How does a protein get a grip on a short stretch of helix that is greasy in the middle and polar at its edges? This site on an acyl carrier protein from an unclassified Kitasatospora posed that problem. Valine, leucine and alanine lay between an asparagine and a serine on one side and basic residues on the other, so a partner had to cover the hydrocarbon without stranding the polar groups.

The target sequence: MATTTEHGPVVADIIGIFADILDADGEISPDSDFFESGGNSVLAGVLVAKLQKAFQAKVTIREVFAASTPAQLADVVVARAAAPR

The starting binder, a 125-residue nanobody: DVQLVESGGGLVNPGGSLRLSCAASGRTSDIEAIGWFRQAPGKEREFVVAILSSGSTHDAVSLEGRFTISRDNAKNTVYLQINSLRPEDTAVYYCASTVFVYNPSSGTYKPKTYWGQGTLVTVSS

Modelled complex:
């Protein structure tokens, strides 16, 4: 069974989404924390909505708090988009 | 500081529509985003829809486009239009905003979320 997954394009897309939502002082990297970069509960709601639209992946606000960087969220998004239903 | 006051909640029939208002006052020029959340009895507060300072809007996909946010800048008010109401839409609806606030301890601006008191929407069954 093949378990290898490439997240690079997904990480890049999420970086773009962070940049669109946040007015960060610096560049967004795969390790940039959403909340340390200026995020909060309202913007986390926006992030969840954008992730659903872009990747067809239902991610909760609670999961964003637990996986708050583009690299971490890419793992969640890929796992969620691959799941049936 | 920003104060948010929701209004427009009430009892409606299934299939009906309702328009909620969120009037903002105080330091409204610093608002980065305003959004609507809701909390049904015994459930977690969930995101409904938001409008950013850019004017772009973002809604929860699970709500099937039934919830629309709009803004009247002259009145510092955002509206939530709820269409095709269902009994499961029964909840307290909260307006929330994000503002950068100066933190004297750190000497920097930090994001802060302000919440309204909520307005109850009841959809009869």
């Amino acid at each position: 069974m093949a378990t290898t997954t490439e997240h690079g394009p997904v990480v890049a897309d999420i970086i773009g989404i962070f940049a669109d939502i946040l007015d960060a002082d610096g560049e967004i990297s795969p390790d940039s924390d959403f909340f340390e970069s200026g995020g909060n509960s309202v913007l986390a709601g926006v992030l969840v909505a954008k992730l659903q639209k872009a990747f067809q992946a239902k991610v909760t606000i609670r999961e964003v708090f637990a996986a708050s960087t583009p690299a971490q969220l890419a793992d969640v998004v890929v796992a969620r988009a691959a799941a049936p239903r | 500081d920003v104060q948010l006051v929701e209004s427009g909640g009430g009892l409606v029939n299934p299939g009906g529509s309702l328009r909620l208002s969120c009037a903002a006052s105080g330091r409204t020029s610093d608002i980065e985003a305003i959004g609507w959340f809701r909390q049904a009895p015994g459930k977690e507060r969930e995101f409904v829809v938001a409008i950013l300072s850019s004017g772009s809007t973002h809604d929860a996909v699970s709500l099937e486009g039934r919830f629309t946010i709009s803004r009247d800048n002259a009145k510092n008010t955002v509206y939530l239009q709820i269409n095709s109401l269902r009994p499961e839409d029964t909840a307290v609806y909260y307006c929330a905003s994000t503002v950068f606030v100066y933190n004297p301890s750190s000497g920097t601006y930090k994001p802060k979320t302000y919440w309204g008191q909520g307005t109850l929407v009841t959809v009869s069954s």

Residues are numbered sequentially along each chain, not by an antibody scheme. All structures and binding outcomes here were computed, and none came from an assay.

In the starting model, the binder's framework did much of the work. Its Phe37 rested on the target's Val42, Phe47 covered Gly45, Val46 and Ala49, Val61 met Gln52, and Glu44 formed a salt bridge with Arg62. From the binder's loops, His58 in CDR2 lay against Val46, while in CDR3 Thr98 hydrogen-bonded to Asn40 and Pro111 touched Gly38. Each variant was built on and compared with the current lead, the best design up to that point.

The first variant combined E32V in CDR1 with T98I in CDR3, and its predicted affinity was much lower. No reliable pose emerged. The binder's Glu32 had made no lasting contact, but its Thr98 had hydrogen-bonded to the target's Asn40, which isoleucine's side chain cannot do. That loss may have mattered, though the swaps were not separated.

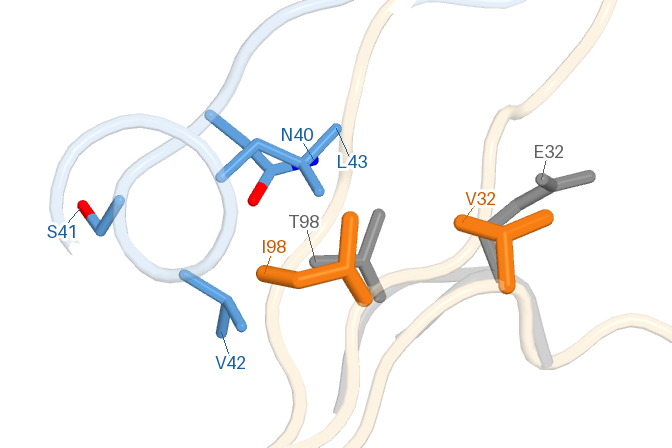
T98I and E32V laid onto the lead's pose near Asn40 and Val42, with old side chains in gray, new ones in orange and target residues in blue. Throughout, dashed lines are the polar contacts of just the one model drawn; the text counts only contacts that most of the models share.

H58D with T98E was predicted to destabilize the complex. The binding geometry became uncertain. His58 had covered the target's Val46, a hydrophobic neighbor poorly suited to a short, charged aspartate, and glutamate replaced the hydroxyl that had engaged Asn40. Either could have been responsible.

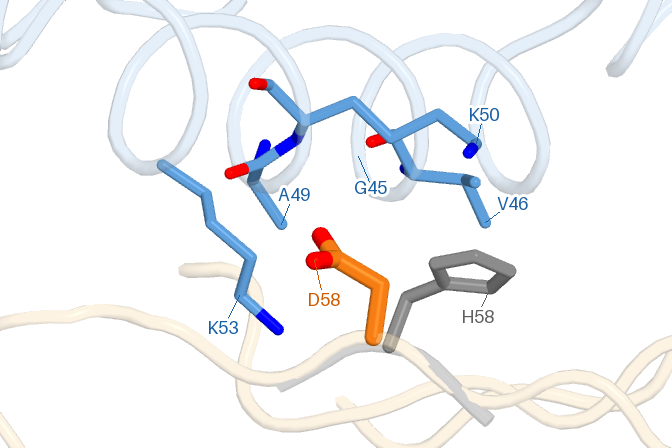
H58D laid onto the lead's pose near the target's Val46, Ala49 and Lys50.

Two CDR3 swaps, V99T and T113K, gave what was expected to be a much weaker binder. It could not be placed with confidence. Val99 had no consistent target contact, whereas Thr113 had grazed the target's Asn40, Ser41 and Val42, where a loop turns into a helix. That made the long, positive lysine the likelier suspect.

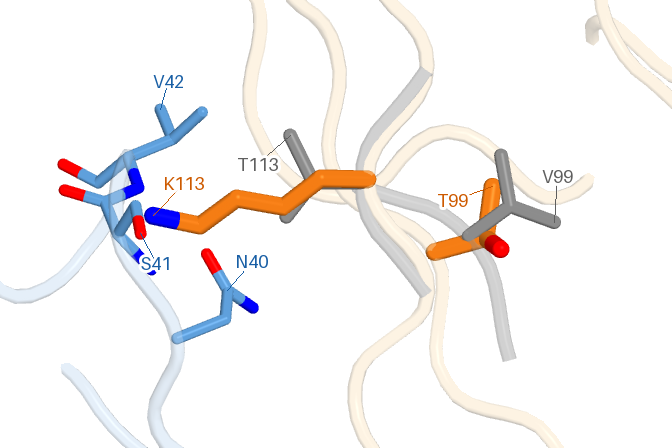
T113K and V99T laid onto the lead's pose beside the target's Asn40, Ser41 and Val42.

With S97G and T113P, also in CDR3, predicted affinity was lower. Ser97 had only brushed the target's Val42, and neither new residue could be assigned contacts reliably. Glycine loosens a backbone and proline constrains it, so the loop's shape may have suffered.

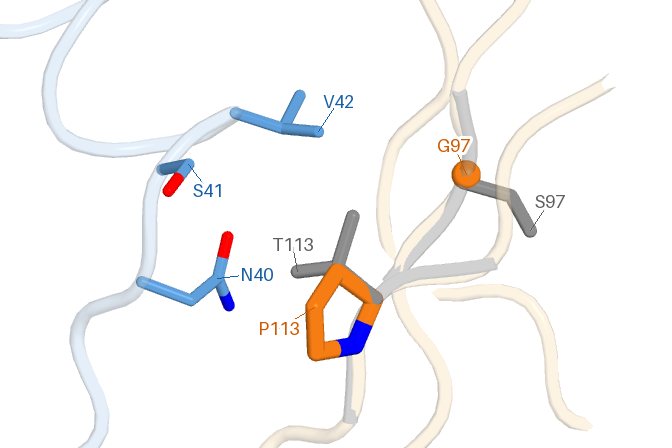
T113P and S97G laid onto the lead's pose by the target's Asn40, Ser41 and Val42.

T113R alone was predicted to destabilize the complex severely. The light touch of Thr113 gave way to an unresolved pose. The exposed backbone NH groups at the start of a helix carry partial positive charge, so a bulky cation was plausibly a poor neighbor for the target's Ser41. The lysine variant fitted the same reading.

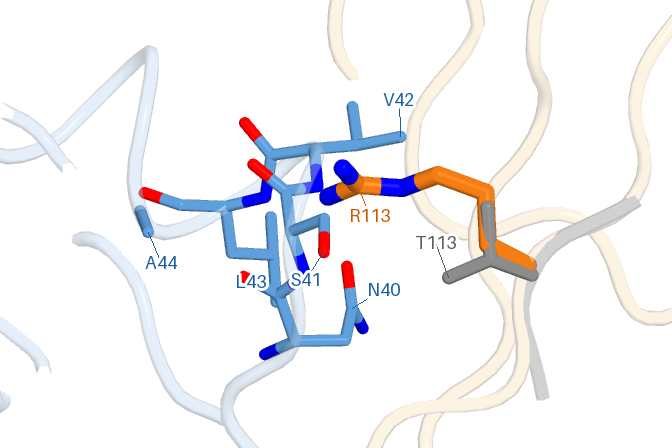
T113R laid onto the lead's pose near target residues Asn40 through Ala44.

I34E in CDR1 made for a much higher predicted affinity, and this variant became the current lead. Glutamate skimmed the target's Val42 just as isoleucine had, so its own contacts did not explain the gain. Nearby, however, the binder's Glu32 acquired a hydrogen bond to Asn40 and its Ala33 settled against Val42. The swap may have worked by repositioning CDR1.

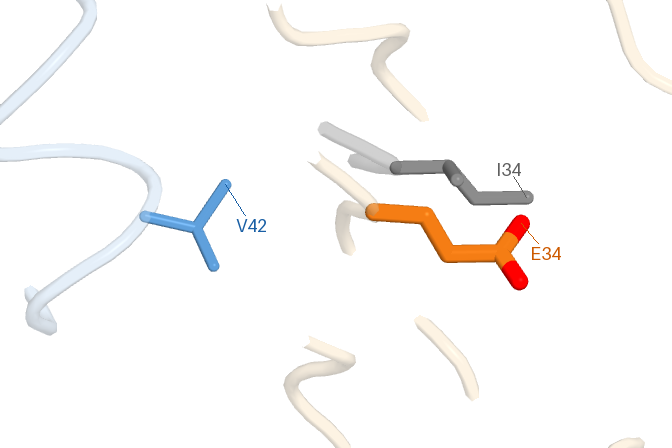
I34E next to the target's Val42.

The CDR2 swap L52Y was expected to yield a far weaker binder. Leu52 had sat at the fringe of the target's Leu43 and Val46, and with tyrosine there was no dependable pose. A rigid ring tipped with a hydroxyl may have fitted that aliphatic surface less well.

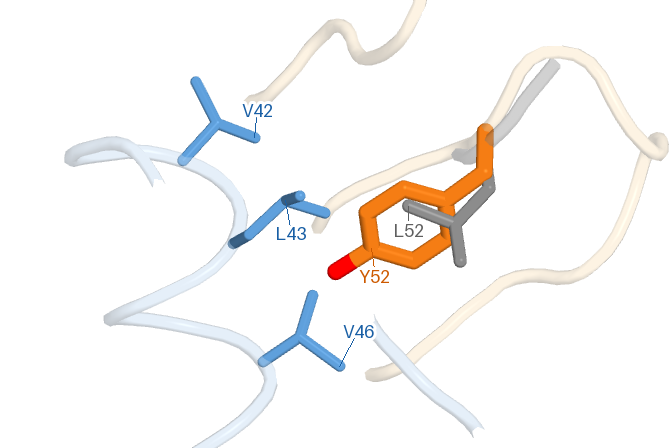
L52Y laid onto the lead's pose facing the target's Val42, Leu43 and Val46.

Together, A33N in CDR1 and T113E in CDR3 were predicted to stabilize the complex, and both were carried forward. Thr113 had simply leaned on the target's Ser41. Glu113 hydrogen-bonded to that serine's side chain and backbone and also reached Asn40, as might be expected of a carboxylate at the start of a helix. Meanwhile, the binder's Asn33 kept alanine's contact with Val42 but not with Leu43, and its Glu32 lost the bond to Asn40. The contacts pointed toward Glu113, although this pair alone could not settle the credit.

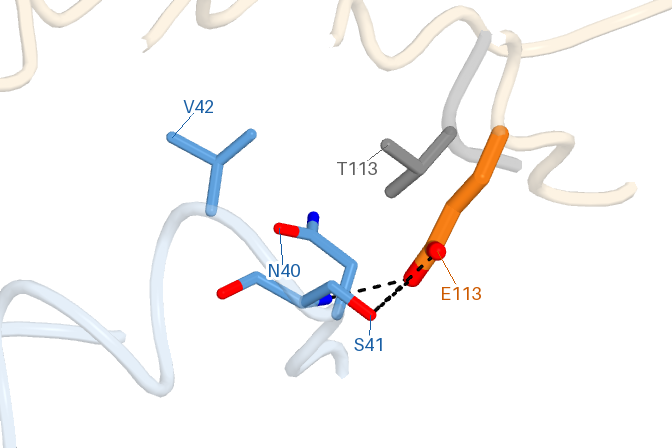
T113E beside the target's Asn40, Ser41 and Val42.

Predicted affinity was far lower for L52S combined with A96Y. The model offered no trustworthy arrangement. In the current lead, Leu52 rested on the target's Leu43, and Ala96 in CDR3 just reached Val42. Serine removed hydrophobic surface while tyrosine added bulk, and either might have upset the fit.

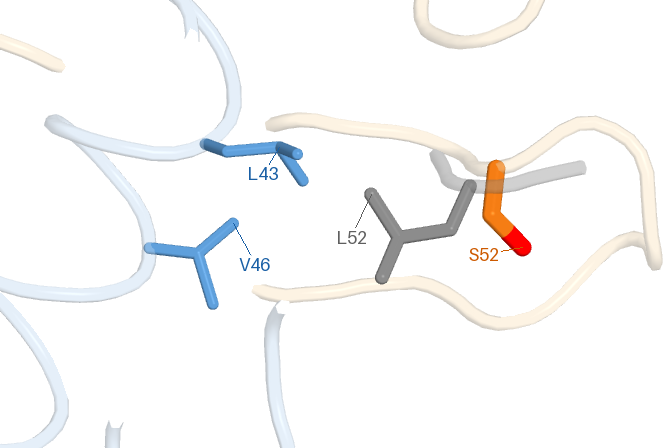
L52S laid onto the lead's pose opposite the target's Leu43 and Val46.

A variant carrying D59L in CDR2 and T98Q was expected to be a weaker binder. Position 59 stayed at the margin of the target's Ala49. Thr98, which by now nestled against Asn40 and Val42, gave way to a glutamine that hydrogen-bonded to Asn40 but left Val42. A new hydrogen bond was thus no guarantee of a better design.

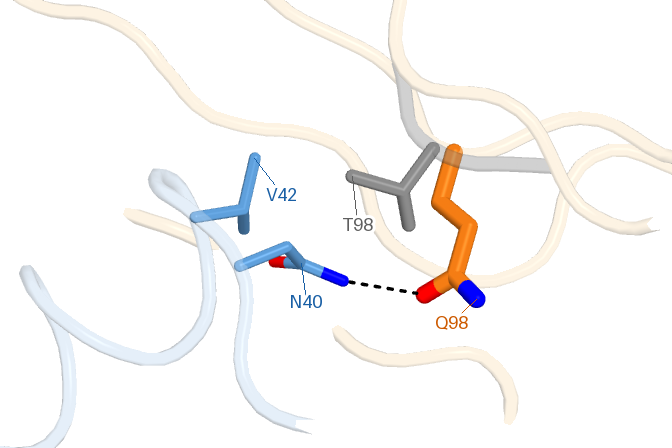
T98Q with the target's Asn40 and Val42.

D59E and T98Y, at the same positions, were predicted to destabilize the complex. Glu59 remained as peripheral as aspartate had been, while Tyr98 lay against the target's Asn40 and lost Val42. Threonine's compact, branched shape may have suited this spot better than either longer side chain, though position 59 changed both times.

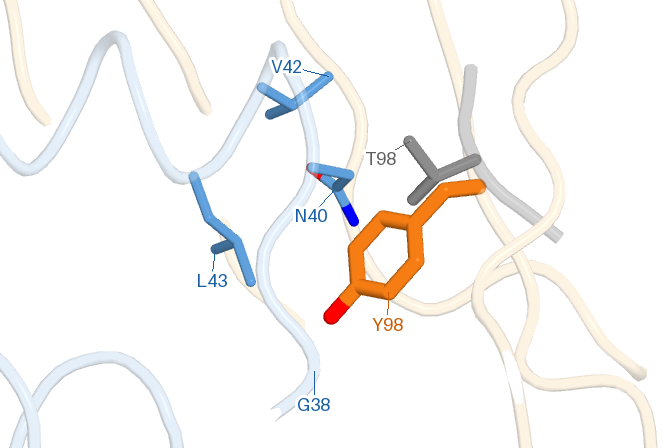
T98Y among the target's Gly38, Asn40, Val42 and Leu43.

Pairing G35A in CDR1 with A50T in CDR2 left predicted affinity much lower. The pose was no longer well defined. The binder's Gly35 had lightly touched the target's Val42, and its Ala50 both Val42 and Val46. Both swaps added volume, suggesting that these small residues had been leaving room for the valines.

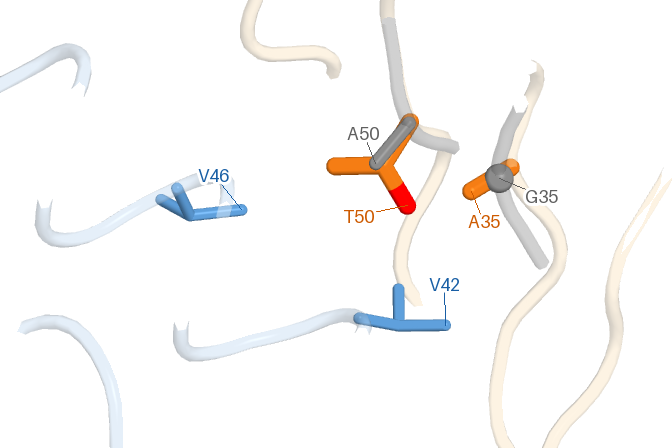
A50T and G35A near the target's Val42 and Val46.

On its own, E113Q was expected to make a weaker binder. Glutamine kept glutamate's contact with the target's Ser41 and the hydrogen bond to its backbone, but lost the bond to its side chain and the contact with Asn40. Because the two residues are nearly the same size, this was good evidence that the carboxylate itself mattered.

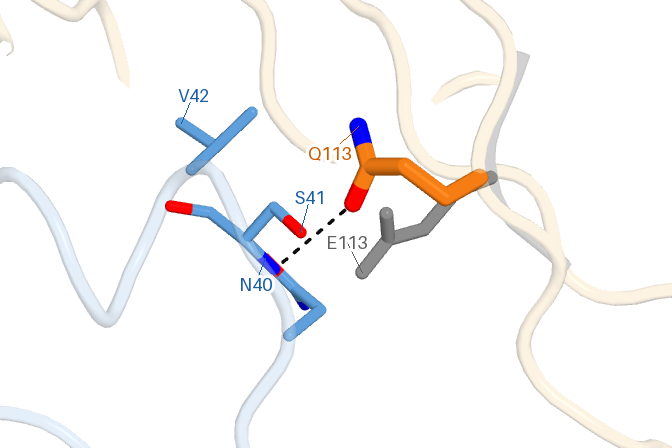
E113Q beside the target's Asn40, Ser41 and Val42.

E34A together with L52W was predicted to destabilize the complex greatly. Ala34 lost glutamate's faint contact with the target's Val42, Trp52 reached Val46 as well as Leu43, and the binder shifted. Its His58 gained Lys50 and its Pro111 gained Gly38, but Phe47 came off Val46, and Glu113 lost its packing and side-chain hydrogen bond with Ser41. The new contacts apparently did not repay the old, whichever swap drove the movement.

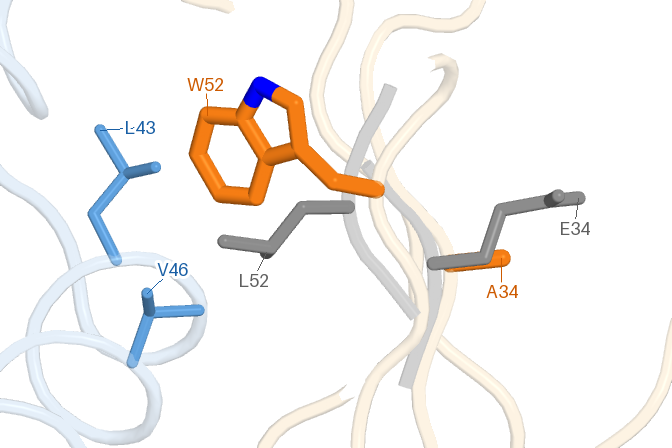
L52W and E34A, with the old binder laid onto the new pose near the target's Leu43 and Val46.

The single swap A50D brought a much lower predicted affinity. No convincing pose remained. Ala50 had bordered the target's Val42 and Val46, where an aspartate would probably have had to shed water without finding a polar partner. As with the earlier threonine, added size may also have hurt.

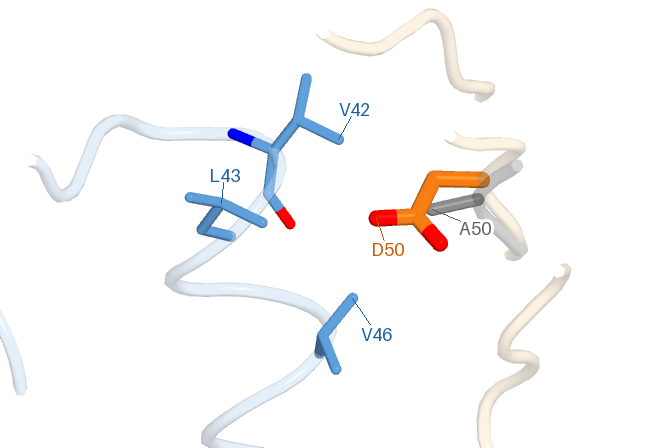
A50D laid onto the lead's pose by the target's Val42, Leu43 and Val46.

D59T with V99Y was expected to be a stronger binder, and it took over as the current lead. Neither residue's own contacts explained this: Thr59 still only skirted the target's Ala49, and Tyr99, like valine, found no steady partner. Elsewhere, the binder's framework Glu64 formed a salt bridge with the target's Lys53. Removing the nearby negative charge may have helped, but the earlier D59L variant had shown no such bridge, so charge alone seemed insufficient.

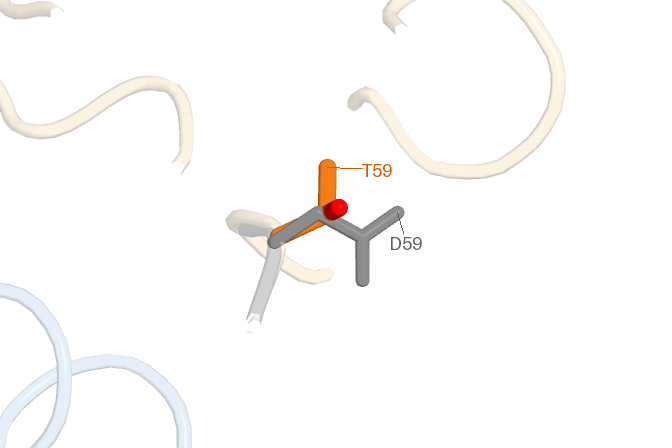
D59T, with no target residue close enough to be drawn.

Restoring two starting residues through T59D and E113T gave a lower predicted affinity. Asp59 stayed on the edge of the target's Ala49, while Thr113 lost glutamate's hydrogen bonds to Ser41 and merely brushed that region. The bridge from the binder's Glu64 to Lys53 also vanished, although its Leu52 regained contact with Leu43. Both losses could have contributed.

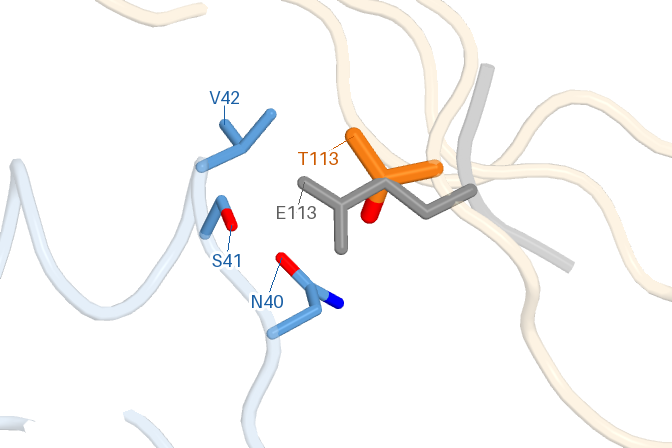
E113T next to the target's Asn40, Ser41 and Val42.

G35P and A96G were jointly predicted to destabilize the complex by a wide margin. Both original residues had been just within reach of the target's Val42, and the variant had no credible pose. Proline restricts the backbone where glycine had allowed freedom, and A96G removes a methyl group, so the surface receiving Val42 may have been distorted.

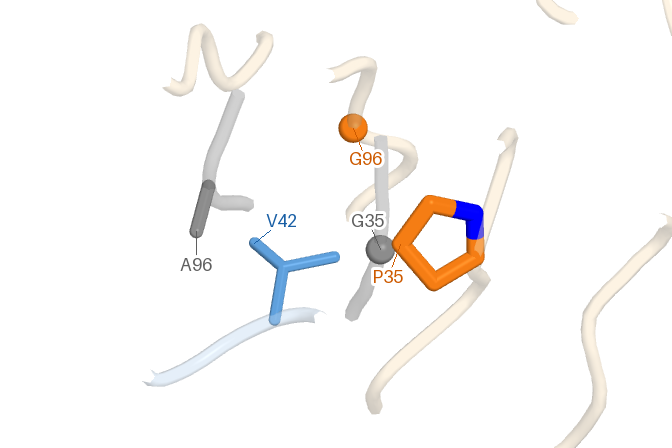
G35P and A96G around the target's Val42.

Combining E34S with A96Y produced what was expected to be a much weaker binder. Ser34 grazed the target's Val42 as glutamate had, and Tyr96 pressed on Ser41 and Val42, which alanine had hardly reached. The binder's Leu52 picked up Leu43, but its Phe47 left Ala49 and its Glu113 no longer packed against Ser41. The ring may have crowded out better contacts, or the loss of Glu34 may have been costly.

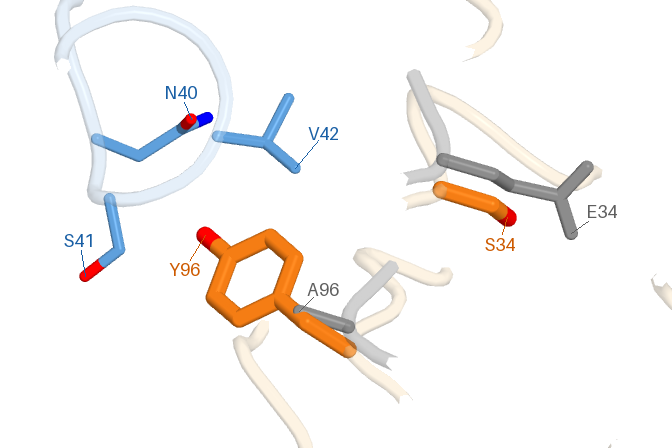
A96Y and E34S near the target's Asn40, Ser41 and Val42.

The best design overall carried A33N, I34E, D59T, V99Y and T113E. Its predicted affinity was much higher than that of the starting nanobody, and its interface was modelled with confidence.

Its sequence: DVQLVESGGGLVNPGGSLRLSCAASGRTSDIENEGWFRQAPGKEREFVVAILSSGSTHTAVSLEGRFTISRDNAKNTVYLQINSLRPEDTAVYYCASTYFVYNPSSGTYKPKEYWGQGTLVTVSS

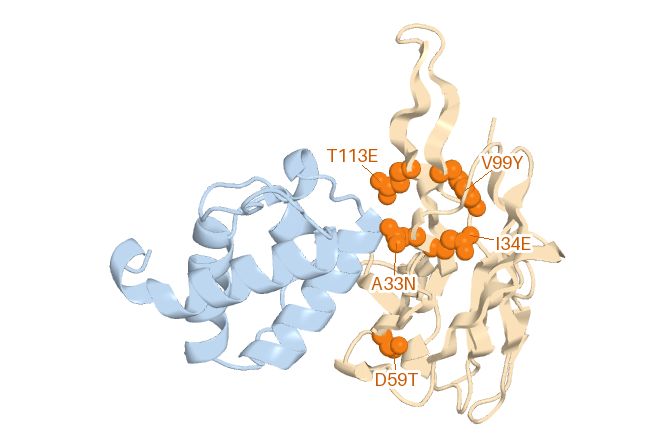
The whole final complex, with the target in pale blue, the binder in pale orange and side chains that differ from the start as orange spheres.

The predictions favored a binder with a hydrophobic center and matched polar edges. Aromatic framework residues carried the center, with Phe37 on the target's Val42 and Ile61, Phe47 on Gly45, Val46 and Ala49, and Trp115 on Ser41. The binder's His58 added cover for Val46, and its Val61 for Gln52 and Lys53. Acidic side chains held the edges: Glu113 at the target's Ser41, Glu44 at Arg62 and Glu64 at Lys53. Of these, only Glu113 was tested directly, and it outperformed neutral glutamine.

Behind those contacts, the predictions favored glutamate at binder position 34, apparently for an indirect effect, and small residues at 35, 50 and 96 near the target's Val42. They also favored keeping Leu52 and Thr98, though the evidence for Gly35, Ala96 and Thr98 came only from paired swaps, as did that for Asn33, Thr59 and Tyr99. They argued against a positive charge at 113, a carboxylate at 50, and large rings at 52 or 96, whose extra contacts, where they could be modelled, came with the loss of established ones.